# Designing a minibinder against porin F

The target is the OmpA-like domain of outer membrane porin F from Pseudomonas aeruginosa.

Target sequence: AVAEVVRVQLDVKFDFDKSKVKENSYADIKNLADFMKQYPSTSTTVEGHTDSVGTDAYNQKLSERRANAVRDVLVNEYGVEGGRVNAVGYGESRPVADNATAEGRAINRRVEAEVEAEA

Starting binder sequence: DERFRGMSREEKIRVILREFRESVEELFRYFRISVEHAKKEVEDEELEEELRKLIRSYIRAFRESYRHYLRELRRA

This is the structural model for those sequences.
Amino acid sequence: AVAEVVRVQLDVKFDFDKSKVKENSYADIKNLADFMKQYPSTSTTVEGHTDSVGTDAYNQKLSERRANAVRDVLVNEYGVEGGRVNAVGYGESRPVADNATAEGRAINRRVEAEVEAEA
Amino acid sequence: DERFRGMSREEKIRVILREFRESVEELFRYFRISVEHAKKEVEDEELEEELRKLIRSYIRAFRESYRHYLRELRRA
């Protein structure tokens, strides 16, 4: 029989040029952390992203800082083992919305993660 | 486009112009912040080149935004 797969996805938004995790994002990060504690063999890669404004080199570092900020919340605030959480930045290379608009740029300023488990 | 559903032509134009203004205002804020960071973090010998890169990036961003909203105005 096919095992049931359960999944939790995370999408945390950031203000321009900031890598601070906003207070209203902590509940979503906690949900991911609780899922990982419920399924202790899981791991995840937290992926940071920027909009297309600024230099590529600057945006790469900013995306890395964003990913690490979310990783730090998972590990230090919510107790997920550090070896189970990787952090990477993709700079501006993986947009999901149109960078031509302020709204699209706000959507692209994000950190994503996904964890799957067999229930 | 679903964000325009039920709108008159005049209402669509008003929304498009507001969104363009917001986009341009955001880009100006970003440019100022980026220049301030470069001036604090880049050595004098390299600052001119870093500022050129920033200016090119912002011209690109403004052009993309301008083209987007021009297309929307033409279609409204």

All structures and binding effects here are predicted by computation rather than measured in a laboratory.

## S23→D

What does S23→D do in the binder's first helix?

Predicted binding stays about the same, so the starting sequence remains the working design. Serine hydrogen-bonds to target R105 and the A100 backbone, whereas aspartate forms a salt bridge with R105, apparently an even trade.

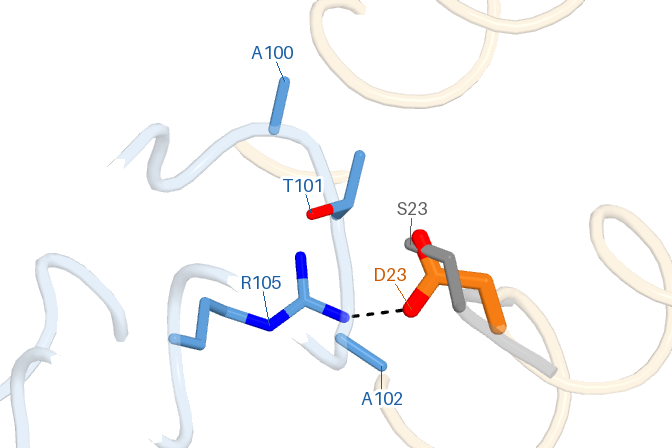
S23→D beside target A100, T101, A102 and R105, with the old side chain gray, the new one orange and target residues blue. Only one of the repeated predictions is pictured each time, with dashes for its possible hydrogen bonds; the text counts only contacts that most of the models share.

## S23→D, Y30→L and E64→V

What if Y30→L and the second-helix mutation E64→V accompany S23→D?

The trio is expected to hurt greatly and is dropped. Binder D23 pairs with target R105, and V64 meets target A100. Leucine keeps tyrosine's contacts with target F16 and V53 but cannot hydrogen-bond to R109. Binder H37 also loses its hydrogen bonds, so lost polar contacts may contribute.

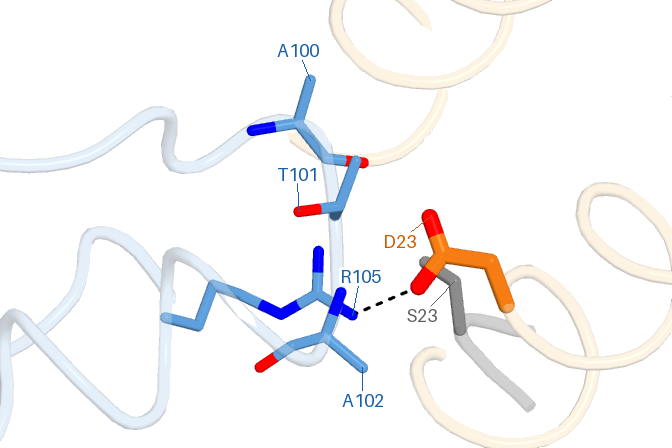
S23→D near target A100, A102 and R105.

## E26→D, Y30→W and Y58→N

How does the binder fare with E26→D, Y30→W and Y58→N?

These mutations are predicted to weaken binding and are discarded. Binder D26 preserves the salt bridge to target R105. However, tryptophan loses tyrosine's contacts with target V53 and R109, and the small asparagine only grazes V53, perhaps leaving that hydrophobic side chain poorly covered.

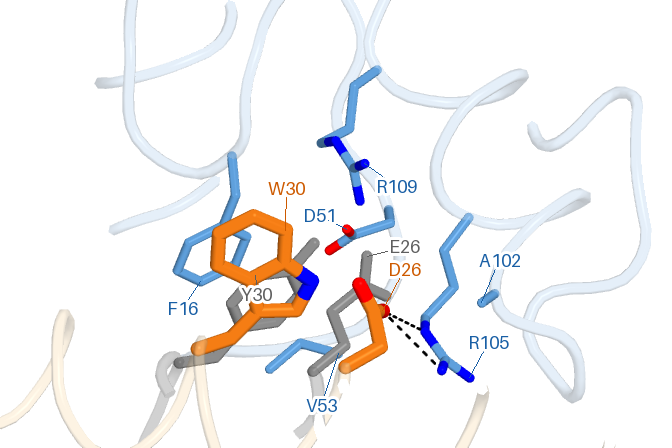
Y30→W and E26→D with target F16, V53, R105 and R109.

## Y30→F and H37→R

What follows from Y30→F and H37→R in the first helix?

The pair is predicted to strengthen binding and enters the working design. Phenylalanine gives up the hydrogen bond to target R109 but still covers F16 and V53. Arginine turns histidine's hydrogen bond with target D17 into a salt bridge and lies against target Y58. Charge pairing plausibly helps, though neither mutation is tested alone.

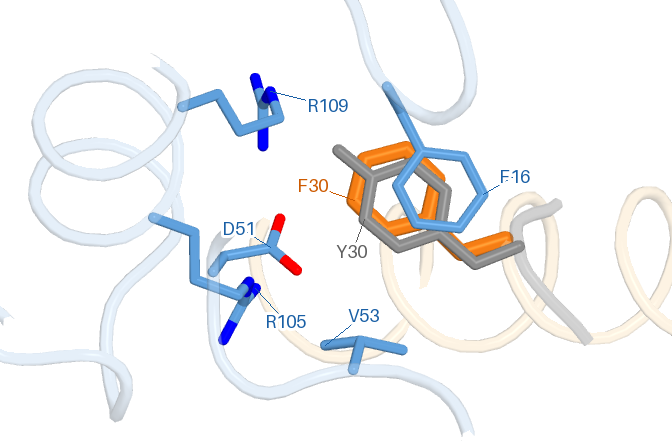
Y30→F among target F16, V53 and R109.

## E64→M

How does the second helix take E64→M?

A slight boost to binding is predicted, and methionine is kept. Glutamate only brushes target A100, while the flexible, nonpolar methionine settles against both N99 and A100, probably fitting this loop more closely.

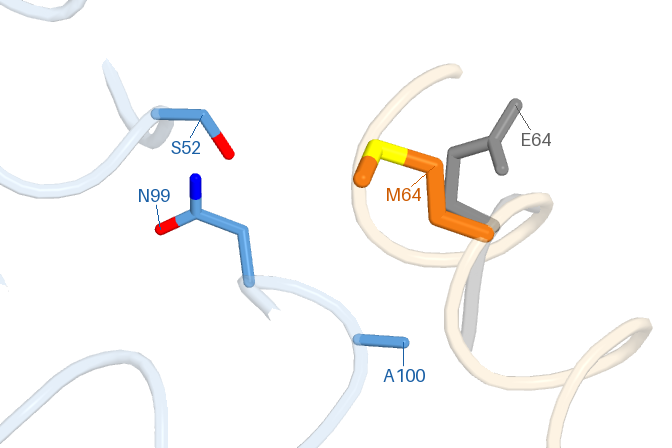
E64→M beside target S52, N99 and A100.

## S34→E

Does S34→E in the first helix matter?

Little change is expected, and the working design stands. The longer glutamate rests on target F16, which serine hardly reaches. Losses elsewhere, including the salt bridge from binder R37 to target D17, may cancel that gain.

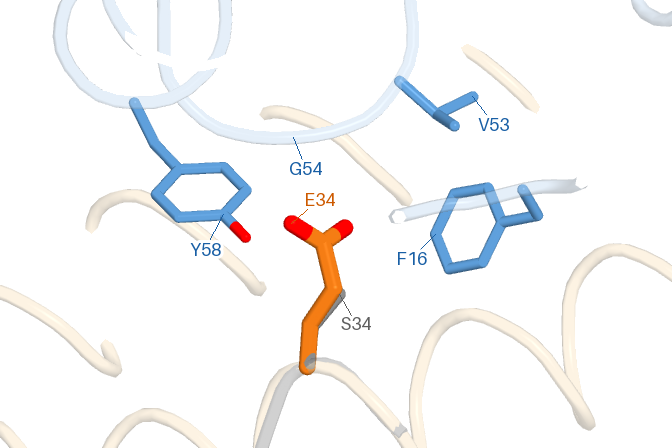
S34→E near target F16, V53 and G54.

## F30→R, S34→H and M64→E

What comes of combining F30→R, S34→H and M64→E?

This design is predicted to diminish binding and is set aside. Histidine gains contact with target F16. Arginine pairs with target D51 but sits near the positive R105 and R109, where repulsion is plausible. Restoring glutamate also undoes methionine's favorable fit against target N99 and A100.

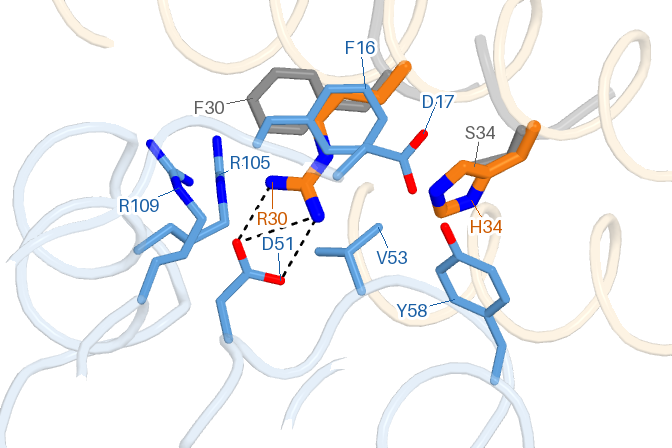
F30→R and S34→H with target F16, D51, R105 and R109.

## Y69→L

What is the effect of Y69→L, late in the second helix?

It is expected to hurt slightly, so tyrosine stays. The ring leans on target T101, while the shorter leucine finds no lasting partner. The salt bridge from binder R60 to target E92 also disappears.

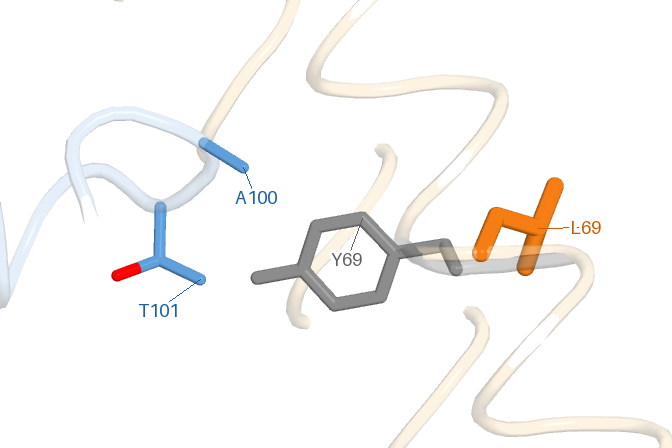
Y69→L beside target A100 and T101.

## S34→E and E45→G

How does S34→E perform alongside E45→G?

Predicted binding is essentially unchanged, and neither is adopted. Binder E34 again reaches target F16 while contacts elsewhere slip. Position 45, in the binder's second helix, has no stable target contact with either side chain.

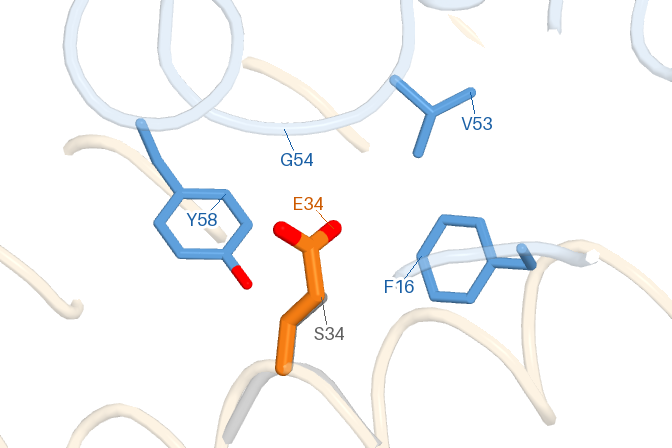
S34→E with target F16, V53 and Y58.

## R37→F, L54→K and Y58→G

Where do R37→F, L54→K and Y58→G lead?

They are predicted to weaken binding sharply and are left behind. Phenylalanine loses arginine's hold on target D17 and Y58, lysine only skims target T55 where leucine sat snugly, and glycine has no side chain to cover target V53. Any of these losses could matter.

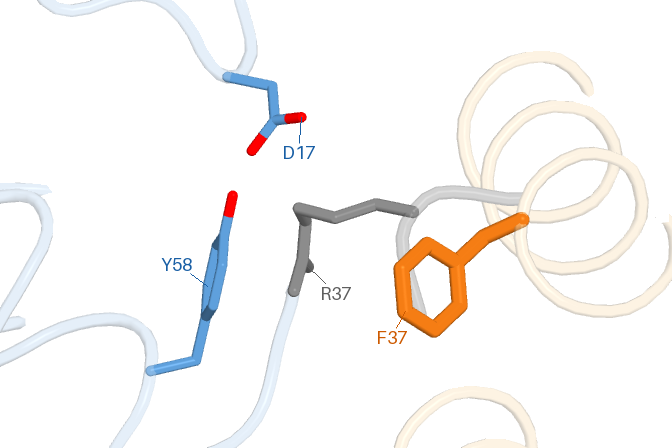
R37→F near target D17 and Y58.

## S23→N, S34→E and K40→R

What happens with S23→N, S34→E and K40→R, all in the first helix?

Together they are expected to help slightly, and all are carried forward. Asparagine retains serine's hydrogen bonding to target A100 and R105, adds a bond to the A102 backbone and touches T101. Binder E34 meets target F16 but is neutral alone, and binder R40 has no steady partner. Asparagine is therefore a plausible, unproven source of the gain.

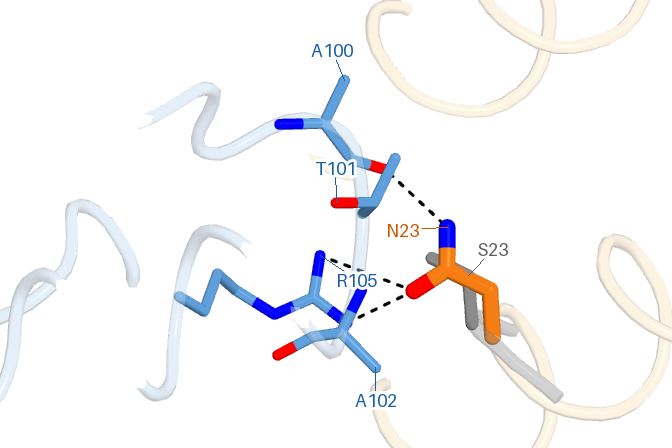
S23→N among target A100, T101, A102 and R105.

## E26→W and Y58→W

What does a tryptophan in each helix, E26→W and Y58→W, do?

A large loss of binding is predicted, so neither is kept. Glutamate's salt bridge to target R105 is no longer possible, and a bulkier ring replaces the tyrosine on target V53. The binder cannot be placed reliably, leaving its new contacts uncertain.

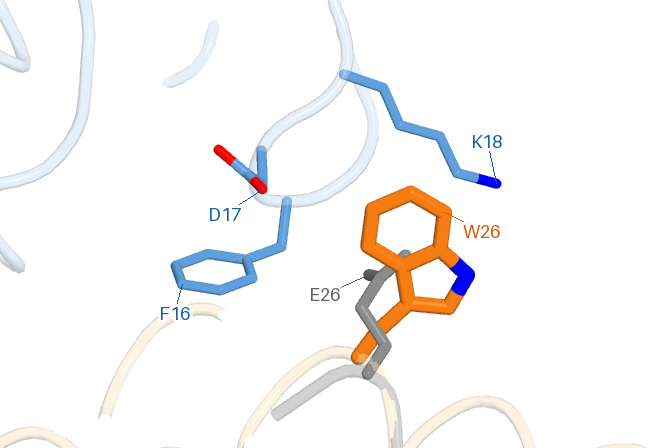
E26→W near target F16, D17 and K18, with the old binder laid onto the new pose.

## I33→F, E34→K and Y58→H

How do I33→F, E34→K and Y58→H compare with the working design?

They are expected to hurt badly and are rejected. Phenylalanine and lysine both keep contact with target F16 and reach D17, lysine through a salt bridge. Histidine, however, loses tyrosine's contact with target V53, which may outweigh those additions.

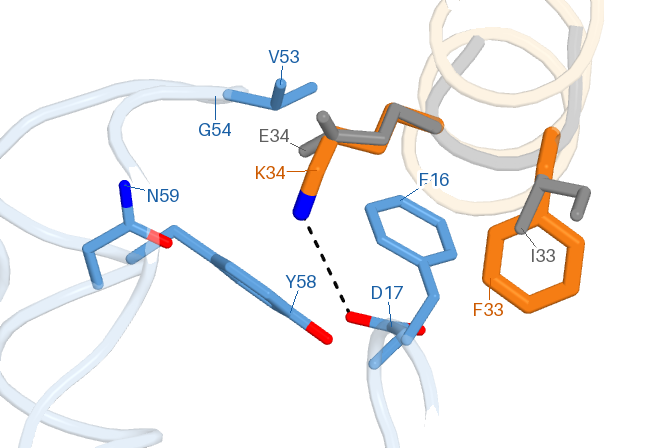
E34→K and I33→F with target F16, D17, V53 and G54.

## E50→K

What does the charge reversal E50→K do in the second helix?

It is predicted to diminish binding, so glutamate remains. Lysine loses only a glancing contact with target T55, which hardly explains the result. The cost may be indirect, since binder L54 also leaves target T55 and binder M64 leaves target A100.

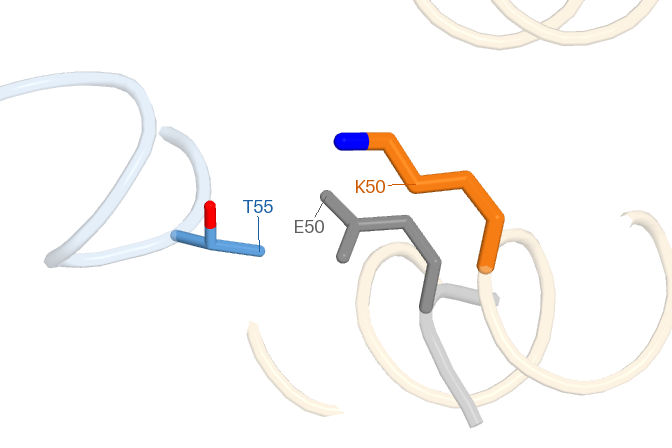
E50→K beside target T55.

## F20→Y, E43→P and L70→G

What about F20→Y in the first helix, E43→P in the loop and L70→G in the second helix?

The set is predicted to boost binding slightly and joins the working design. None of these positions steadily touches the target before or after, so direct contacts offer no explanation. Proline may stiffen the loop, and binder R37 regains a hydrogen bond to target Y58.

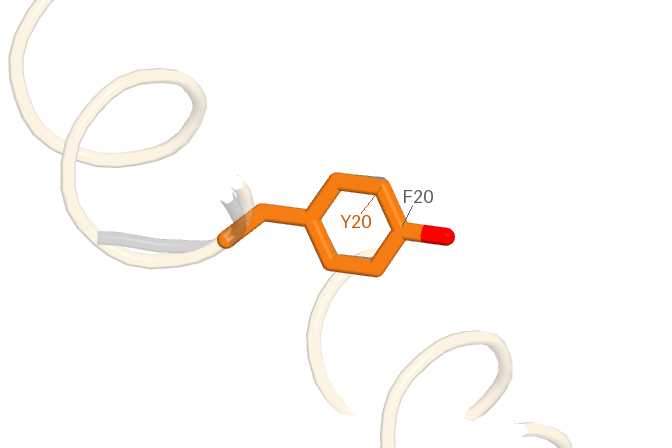
F20→Y, with no target residue close enough to draw.

## K53→S and Y58→I

How does the second helix respond to K53→S and Y58→I?

These mutations are predicted to weaken binding greatly and are not retained. Serine loses lysine's faint contact with target T55. The binder adopts a different pose, with isoleucine against target F35, suggesting that tyrosine on target V53 helps set the original orientation.

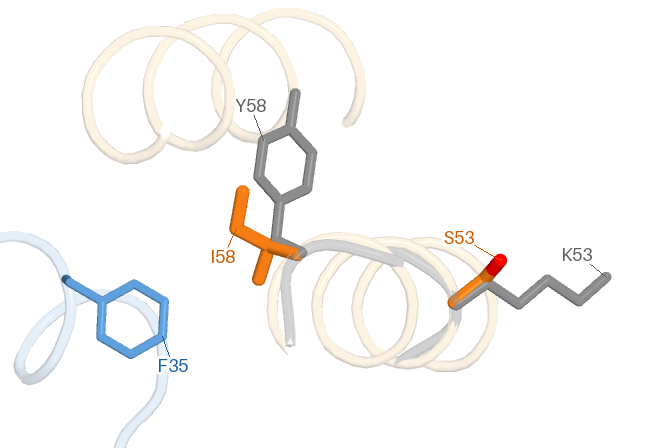
Y58→I and K53→S with target F35, the old binder laid onto the new pose.

## R37→Y

What does R37→Y do on its own?

It is expected to hurt severely, and arginine stays. Tyrosine still lies against target Y58 but loses the hydrogen bond to it and the salt bridge to target D17. Packing alone appears insufficient here.

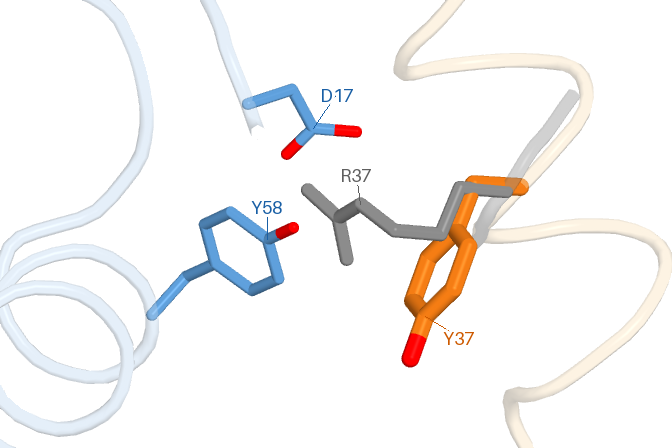
R37→Y beside target D17 and Y58.

## What this target wants from a binder

The best design carries F20→Y, S23→N, Y30→F, S34→E, H37→R, K40→R, E43→P, E64→M and L70→G, and is predicted to bind far better than the start, with a confidently modelled interface.

Final sequence: DERFRGMSREEKIRVILREYRENVEELFRFFRIEVERAKREVPDEELEEELRKLIRSYIRAFRMSYRHYGRELRRA

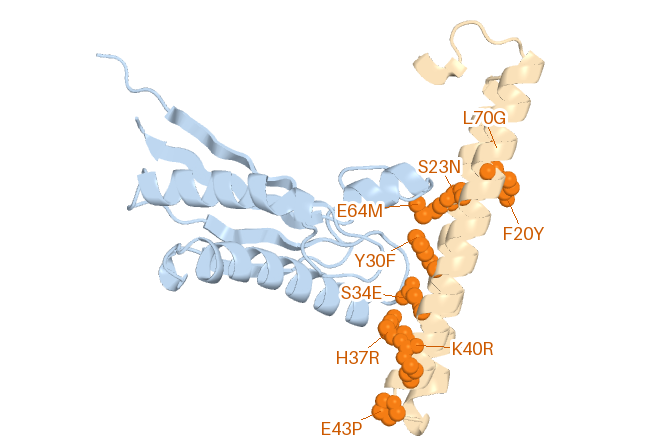
The final complex, with the target pale blue, the binder pale orange and side chains that differ from the start as orange spheres.

Along the binder's first helix, the predictions favor a hydrogen-bonding N23 facing target A100, A102 and R105, an acidic E26 for target R105, and a long, positive R37 for target D17 and Y58. Between them, the binder's nonpolar F30 and I33 join E34 around target F16.

On the second helix, they favor tyrosine at 58 against target V53 and a flexible, nonpolar M64 against target N99 and A100. Binder E50, L54 and S57 line target G54 and T55, while binder H68 covers target A100 and T101.

The predictions argue against an aromatic residue at binder position 37, lysine at 50 and, mildly, leucine at 69. Every design that replaces binder Y58, or puts leucine, tryptophan or arginine at 30, also fares worse, although those mutations always come with others.